Design review of a nanobody against an Actinomycetes DUF3846 protein

The target was a DUF3846 domain-containing protein from Actinomycetes.

Target sequence: MGVQAVKIDTEGVATVVDLGENTLKGFYEHIGCQWVDVVRLDPAKGFDMWIDDEGAVLAEPVLNVVATGIARQHGFDWQPYFGTVVFAASNDEGDTIDLPEEDRERLLAISKRWQEAPAR

Starting nanobody, numbered sequentially rather than by an antibody scheme: QVQLVESGGGLVQAGGSLRLSCAASGSISGINNAGWYRQAPGKQRELVATILSDGDTNYADSVKGRFTISRDNAKNTVYLQMNSLKPEDTAVYYCRHQEFDGLNIPNYWGQGTQVTVSS

Modelled complex:
């Protein structure tokens, strides 16, 4: 059994996912990319957002409105984020660990609100 | 600090073969992902092939069936076997390694090796 995380795609749909035993491979697979990077949204709590390292430079970059909004809520308000992202937790040694249930539920709720709000 | 050194580039006639090597020197924690990019004059850099630590590979459509990426973890070296070369394969080839050291994701690039395919 692997590590639980939350994927949010570019349509704003949040899904609880299993990163597997090799969590780095899990990030590549669920994000759908060749190179990853991580945004440490709350280092004290170990709350991280994993992204496509080349997402902004793709031929057809696709803005992730929900992920960008979440990043702004944590003070990362100077850049947009592109492509599917995966939210995960880390411990003090940097290991990827289960995303706490509270955080999973919060992310799913944010996604629901975005899905229920029509584009304006 | 890690340095990547490419080798094996050169001039070859169309239809020929070359094998590129990318050797990592210095202290490394282990290559999680490695790959090759190429950039022809006046064009954007493009990804050619990648190989994960477990051996999974991915290739650009333009090179599938002609190029093979491989790795020798004991030597910290990644290879690109290029067969059936075409003039449009002419470019500077760069290797890239991505490692994970827990909290950081260091990325390393080589300085490039020229491949020229004459018609």
């Amino acid at each position: 059994m692997g590590v639980q995380a939350v994927k949010i795609d570019t349509e704003g749909v949040a899904t609880v996912v299993d990163l597997g035993e090799n969590t780095l491979k899990g990030f590549y697979e669920h994000i759908g990319c060749q190179w990853v990077d991580v945004v440490r949204l709350d280092p004290a709590k170990g709350f991280d957002m994993w992204i496509d390292d080349e997402g902004a430079v793709l031929a057809e970059p696709v803005l992730n409105v929900v992920a960008t909004g979440i990043a702004r809520q944590h003070g990362f308000d100077w850049q947009p984020y592109f492509g599917t992202v995966v939210f995960a937790a880390s411990n003090d040694e940097g290991d990827t660990i289960d995303l706490p249930e509270e955080d999973r539920e919060r992310l799913l709720a944010i996604s629901k609100r975005w899905q229920e709000a029509p584009a304006r | 600090q890690v340095q990547l050194v490419e080798s094996g580039g050169g001039l070859v006639q169309a239809g020929g073969s070359l094998r590129l090597s990318c050797a990592a020197s210095g202290s490394i924690s282990g290559i999680n992902n490695a790959g090759w990019y190429r950039q022809a004059p006046g064009k954007q850099r493009e990804l050619v092939a990648t190989i994960l630590s477990d051996g999974d590979t991915n290739y650009a459509d333009s090179v599938k069936g002609r190029f093979t990426i491989s790795r020798d973890n004991a030597k910290n070296t990644v290879y690109l076997q290029m067969n059936s070369l075409k003039p449009e394969d002419t470019a500077v080839y760069y290797c890239r390694h991505q490692e994970f050291d827990g909290l950081n994701i260091p990325n390393y690039w080589g300085q490039g090796t020229q491949v020229t395919v004459s018609s």

All structures and effects on binding described here were computed with a model rather than measured.

Following D54S+H97D, the first candidate, the predicted complex was less stable. In the binder's CDR2, Asp54 had formed a salt bridge with target Lys25, which neutral serine could not keep, and binder Asp56 lost its bridge to that lysine too. Binder His97 had only grazed target Trp35, and aspartate there made no lasting contact. The lost charge pairs were a plausible cause, though the replacements were not separated. The starting design remained the parent.

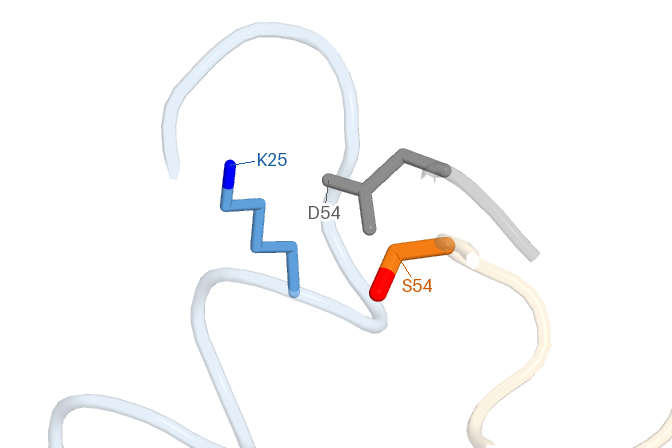
D54S beside target Lys25, with the old side chain gray, the new one orange and the target blue. In every panel, a dashed line is a polar contact in that particular model; the description keeps to bonds found in a majority of the models.

The model suggested that N33Q+L103F left affinity higher than before. In CDR1, Gln33 lay against target Tyr28 and Trp35 and hydrogen-bonded to the Gln34 backbone, as asparagine had. In CDR3, Phe103 kept a backbone hydrogen bond to target Arg40 and added contact with Glu93. Either larger side chain might have fitted better, and both were carried forward.

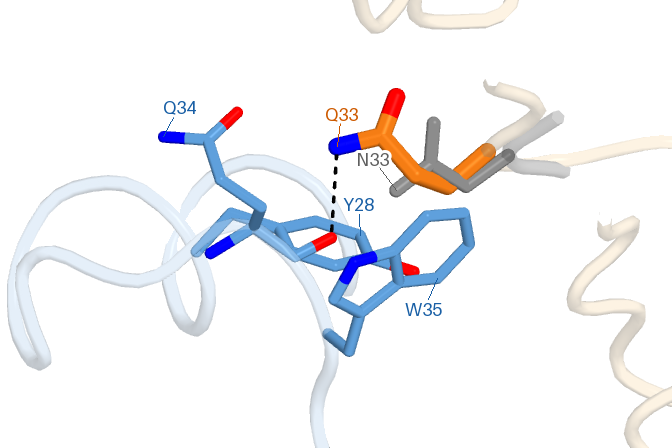
N33Q with target Tyr28, Gln34 and Trp35.

Introduced into this new parent, F103L+N104E improved predicted affinity. The restored Leu103 still bonded through its backbone to target Arg40 and touched Gly94 instead of Glu93, while binder position 104 made no lasting contact before or after. Elsewhere, binder Tyr37 and Phe100 gained packing against target Glu54 and Val36 respectively, but hydrogen bonds to target Tyr28 and a contact with Leu24 were lost. These mixed changes did not clearly explain the gain. The candidate became the parent.

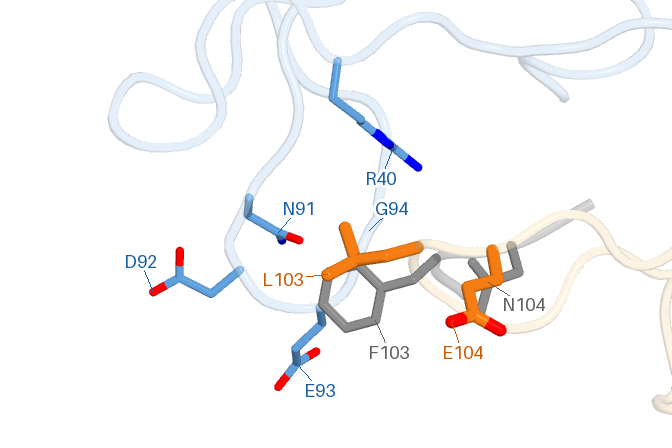
F103L+N104E with target Arg40, Asn91, Asp92, Glu93 and Gly94.

With D56E, the complex was expected to form less readily. Binder Asp56 had both rested against target Lys25 and paired with its charge, whereas glutamate kept only the salt bridge. Charge alone was apparently not enough, and the shorter acid probably sat better against this helix. The parent was kept.

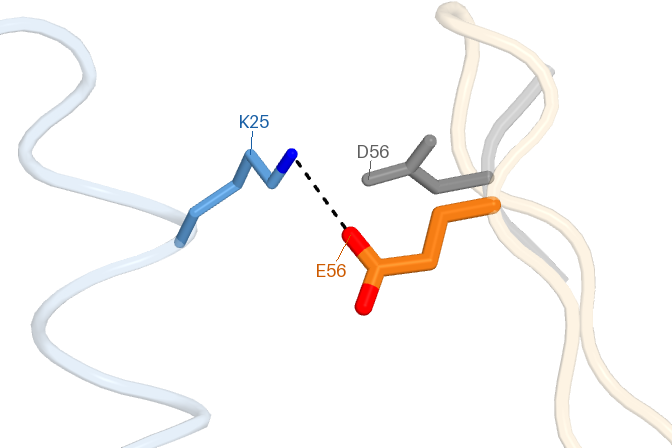
D56E beside target Lys25.

In terms of predicted binding, F100L+L103V made the binder inferior to the parent. Binder Phe100 had covered target Leu24 and Val36, and leucine kept Leu24 but exchanged Val36 for Trp50. Binder Val103 touched target Arg40 and Gly94, with its backbone hydrogen bond moved from the former to the latter. Losing the broad aromatic ring over a hydrophobic patch may have mattered, but valine could also have been responsible. Neither was retained.

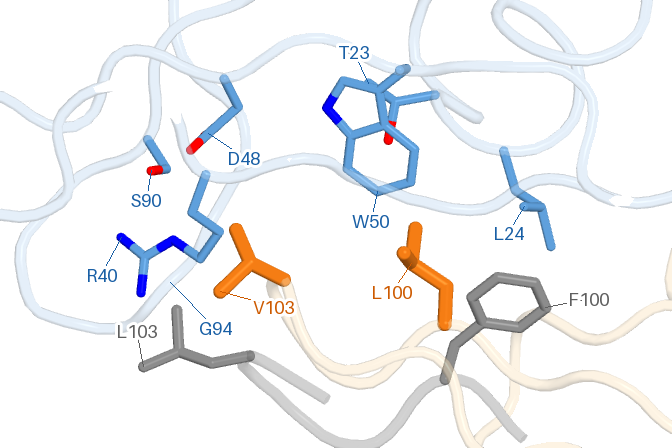
F100L+L103V with target residues including Leu24, Arg40, Trp50 and Gly94.

Following L52I+I105T, the modelled complex was far less stable, and the parent stood. Binder Ile105 had lain across target Asp37, Val38 and Trp50. Threonine hydrogen-bonded to Asp37 and kept Trp50 but gave up Val38, probably a poor trade on this partly hydrophobic strand surface. Binder residue 52 also shifted from target Lys25 to Leu24 and Tyr28, so the loss could not be assigned to one position.

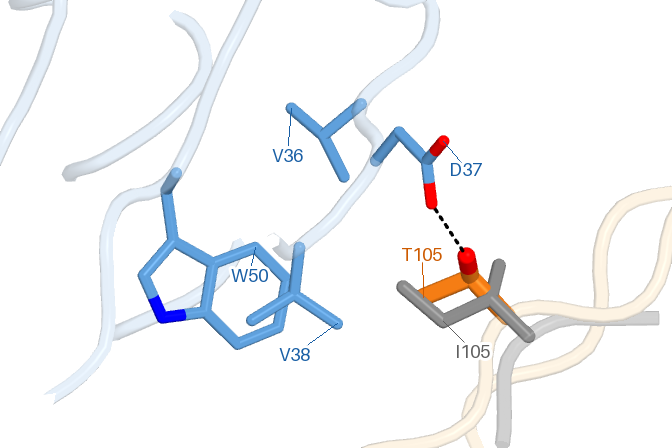
I105T with target Val36, Asp37, Val38 and Trp50.

The model suggested that R96N+L103Y left affinity far lower, and it could not place the candidate reliably on the target. Binder Arg96 had rested on target Trp35 while forming salt bridges with Asp53 and Glu54. Asparagine lacks the reach and charge for that role, a likely cause, although the bulk of binder Tyr103 near target Arg40 may have contributed. Both were dropped.

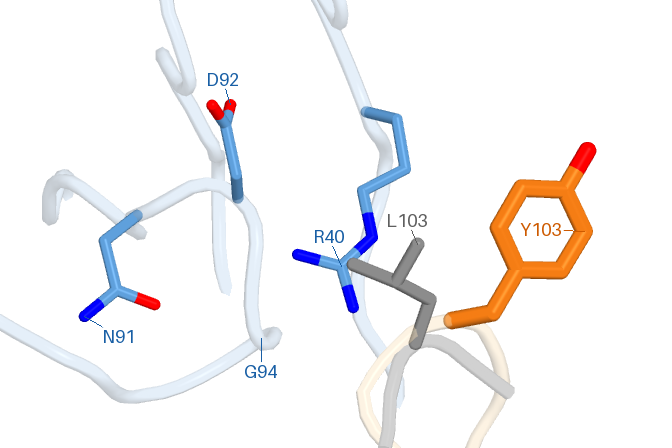
L103Y with target Arg40, Asn91, Asp92 and Gly94.

Introduced alone, Q33D severely compromised predicted affinity and was discarded. No dependable bound structure emerged. Asparagine and glutamine at this binder position had both contacted target Tyr28 and Trp35 and bonded to the Gln34 backbone. Aspartate is about the size of asparagine, so the likely problem was chemical: it brought a charge beside aromatic rings and lacked an amide to donate a hydrogen bond.

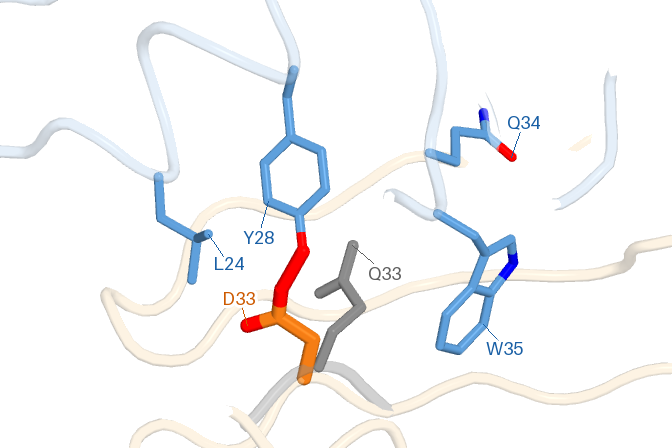
Q33D with target Leu24, Tyr28, Gln34 and Trp35.

With R96I+Q98L, the complex was expected to form far less readily, and its geometry was uncertain. Both original binder residues had touched target Trp35, with Arg96 also pairing with the target's acids and Gln98 bonding to the target's Val36 backbone. Hydrophobic side chains might suit the tryptophan but could supply neither polar interaction. The parent was unchanged.

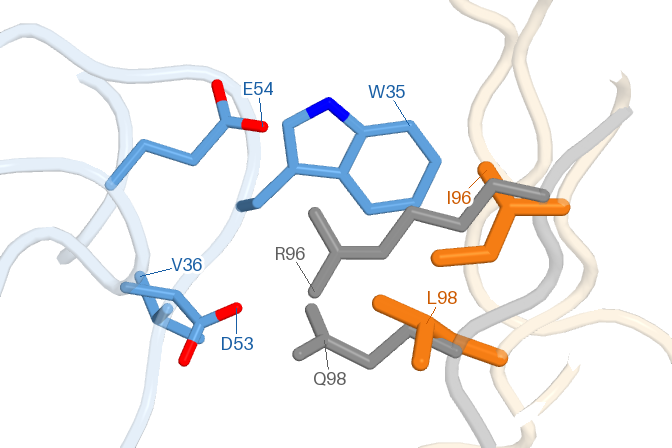
R96I+Q98L laid onto the parent's pose, with target Trp35, Val36, Asp53 and Glu54.

For predicted binding, D101E made the binder superior to the parent. Neither acid at this CDR3 position held a lasting contact with the target. Nearby, binder Leu103 gained packing against target Trp50 and lost its backbone hydrogen bond to Arg40. The loop may have settled differently, but no direct contact explained the gain. This candidate became the parent.

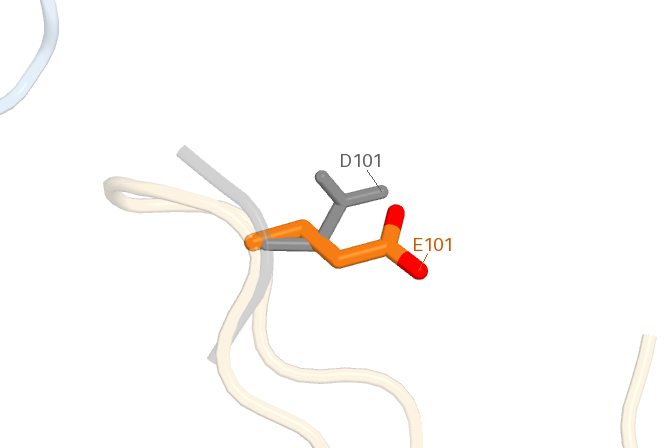
D101E, with no target residue close enough to be drawn.

Following R96F, the predicted complex was far less stable, with no trustworthy arrangement of the two proteins. This single replacement isolated the importance of binder Arg96. A phenyl ring could in principle lie against target Trp35 but could not pair with Asp53 and Glu54, which suggested that packing alone was insufficient. Arginine stayed.

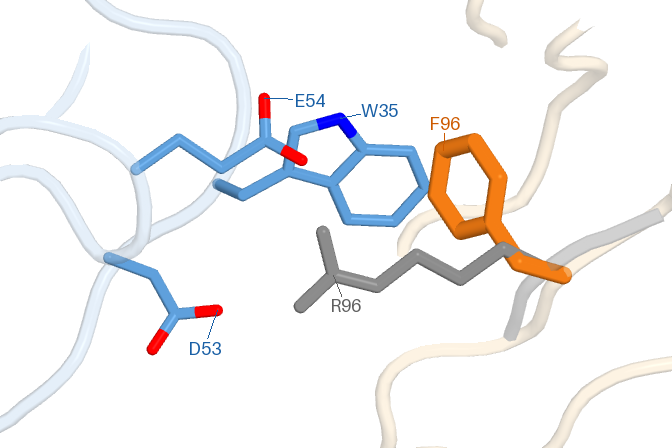
R96F laid onto the parent's pose, with target Trp35, Asp53 and Glu54.

According to the model, G35S+G102S left affinity far lower and the binding mode unresolved. Binder Gly35 had only brushed target Trp35, as binder Gly102 had target Gly94. Serine may have crowded these spots or disfavored a backbone shape open to glycine, but such slight contacts could not settle the cause. Both glycines were kept.

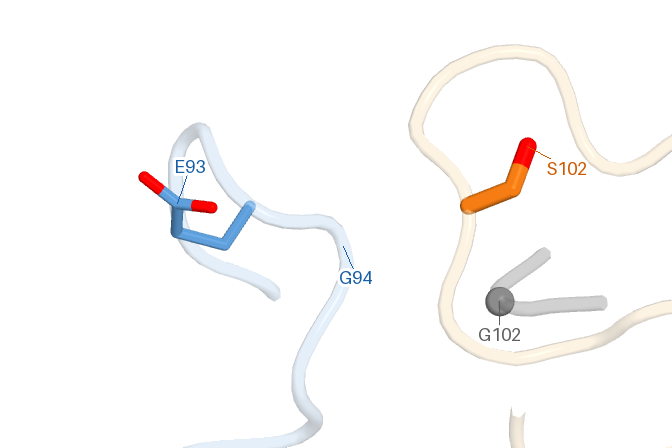
G102S with target Glu93 and Gly94.

Introduced together, D56I+L103V greatly weakened computed affinity and were not carried forward. Binder Ile56 still touched target Lys25 but could not form the salt bridge. Binder Val103, shorter than leucine, retained target Arg40 but lost Trp50 and Gly94. Either the missing charge pair or the reduced packing could have accounted for the decline.

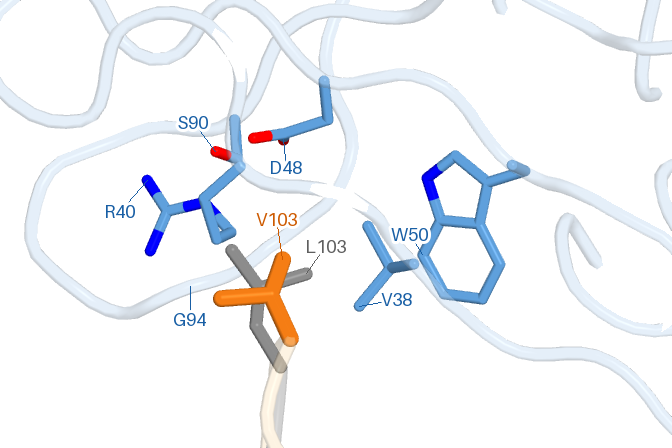
L103V with target residues including Arg40, Trp50 and Gly94.

With D54N+R96S, the complex was expected to form far less readily, and no reliable placement was found. The replacements removed the binder charges that had paired with target Lys25 on one side and Asp53 and Glu54 on the other. Losing the arginine may have been sufficient, so the cost of binder Asn54 remained unknown. The parent stood.

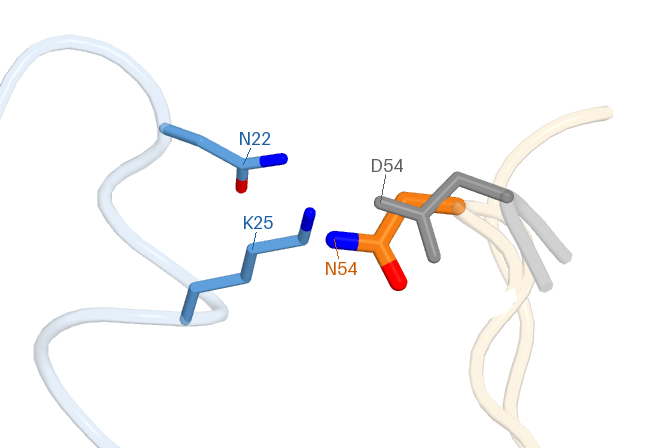
D54N laid onto the parent's pose, with target Asn22 and Lys25.

In modelled binding, D56K+N58D made the binder far inferior to the parent. Binder Lys56 lost contact with target Lys25, as expected of like charges. Binder Asp58 hydrogen-bonded to target Gln34, which asparagine had simply touched, while binder Tyr37 lost packing against target Glu54. The charge reversal seemed the likelier cause, though it was not isolated, and neither replacement was kept.

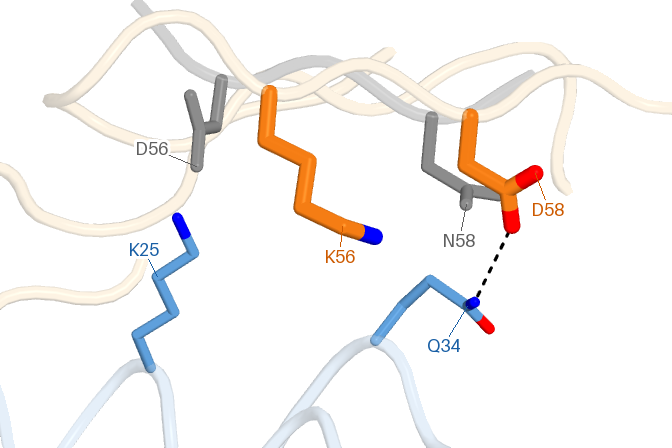
D56K+N58D with target Lys25 and Gln34.

Following L52I+R96T, the predicted complex was far less stable and lacked a credible bound structure, so the parent remained. Binder Leu52 had lain against target Lys25 and Tyr28, where isoleucine's different branching may have fitted poorly. Binder Thr96 could not replace the salt bridges to target Asp53 and Glu54, consistent with every other loss of that arginine.

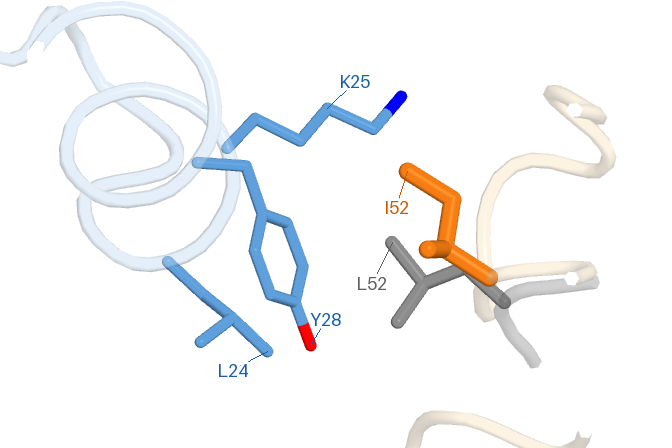
L52I laid onto the parent's pose, with target Leu24, Lys25 and Tyr28.

The best design overall carried N33Q+D101E+N104E. It was predicted to bind far better than the starting nanobody, with a confidently modelled interface.

Final sequence: QVQLVESGGGLVQAGGSLRLSCAASGSISGINQAGWYRQAPGKQRELVATILSDGDTNYADSVKGRFTISRDNAKNTVYLQMNSLKPEDTAVYYCRHQEFEGLEIPNYWGQGTQVTVSS

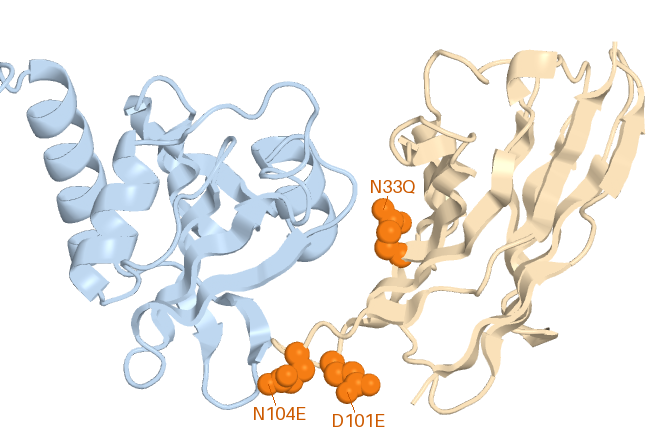
The final complex, with the target pale blue, the binder pale orange and side chains that differ from the start as orange spheres.

The predictions favored a binder that surrounded target Trp35 and matched the charges nearby. Binder Arg96 was the clearest requirement, resting on that ring while bridging target Asp53 and Glu54, and every candidate without it fared far worse. A neutral amide suited binder position 33, where aspartate did not. Binder Gln98 and the framework residues Tyr37, Leu47 and Thr50 completed the surroundings of the tryptophan, although none was tested alone. At target Lys25, the predictions favored aspartates at binder positions 54 and 56, with even glutamate inferior at 56.

Large hydrophobic side chains were favored at binder positions 100, 103 and 105, where phenylalanine, leucine and isoleucine together covered target Leu24, Val36, Val38 and Trp50. That evidence came from paired replacements, as did the case for keeping binder Leu52, Gly35 and Gly102. The predicted gains came with a longer amide at 33 and glutamates at the noncontacting CDR3 positions 101 and 104, of which only Glu101 was isolated. The changes to avoid were neutralizing or reversing the paired charges, placing an acid at 33 and, less certainly, shrinking the hydrophobic CDR3 residues or enlarging those glycines.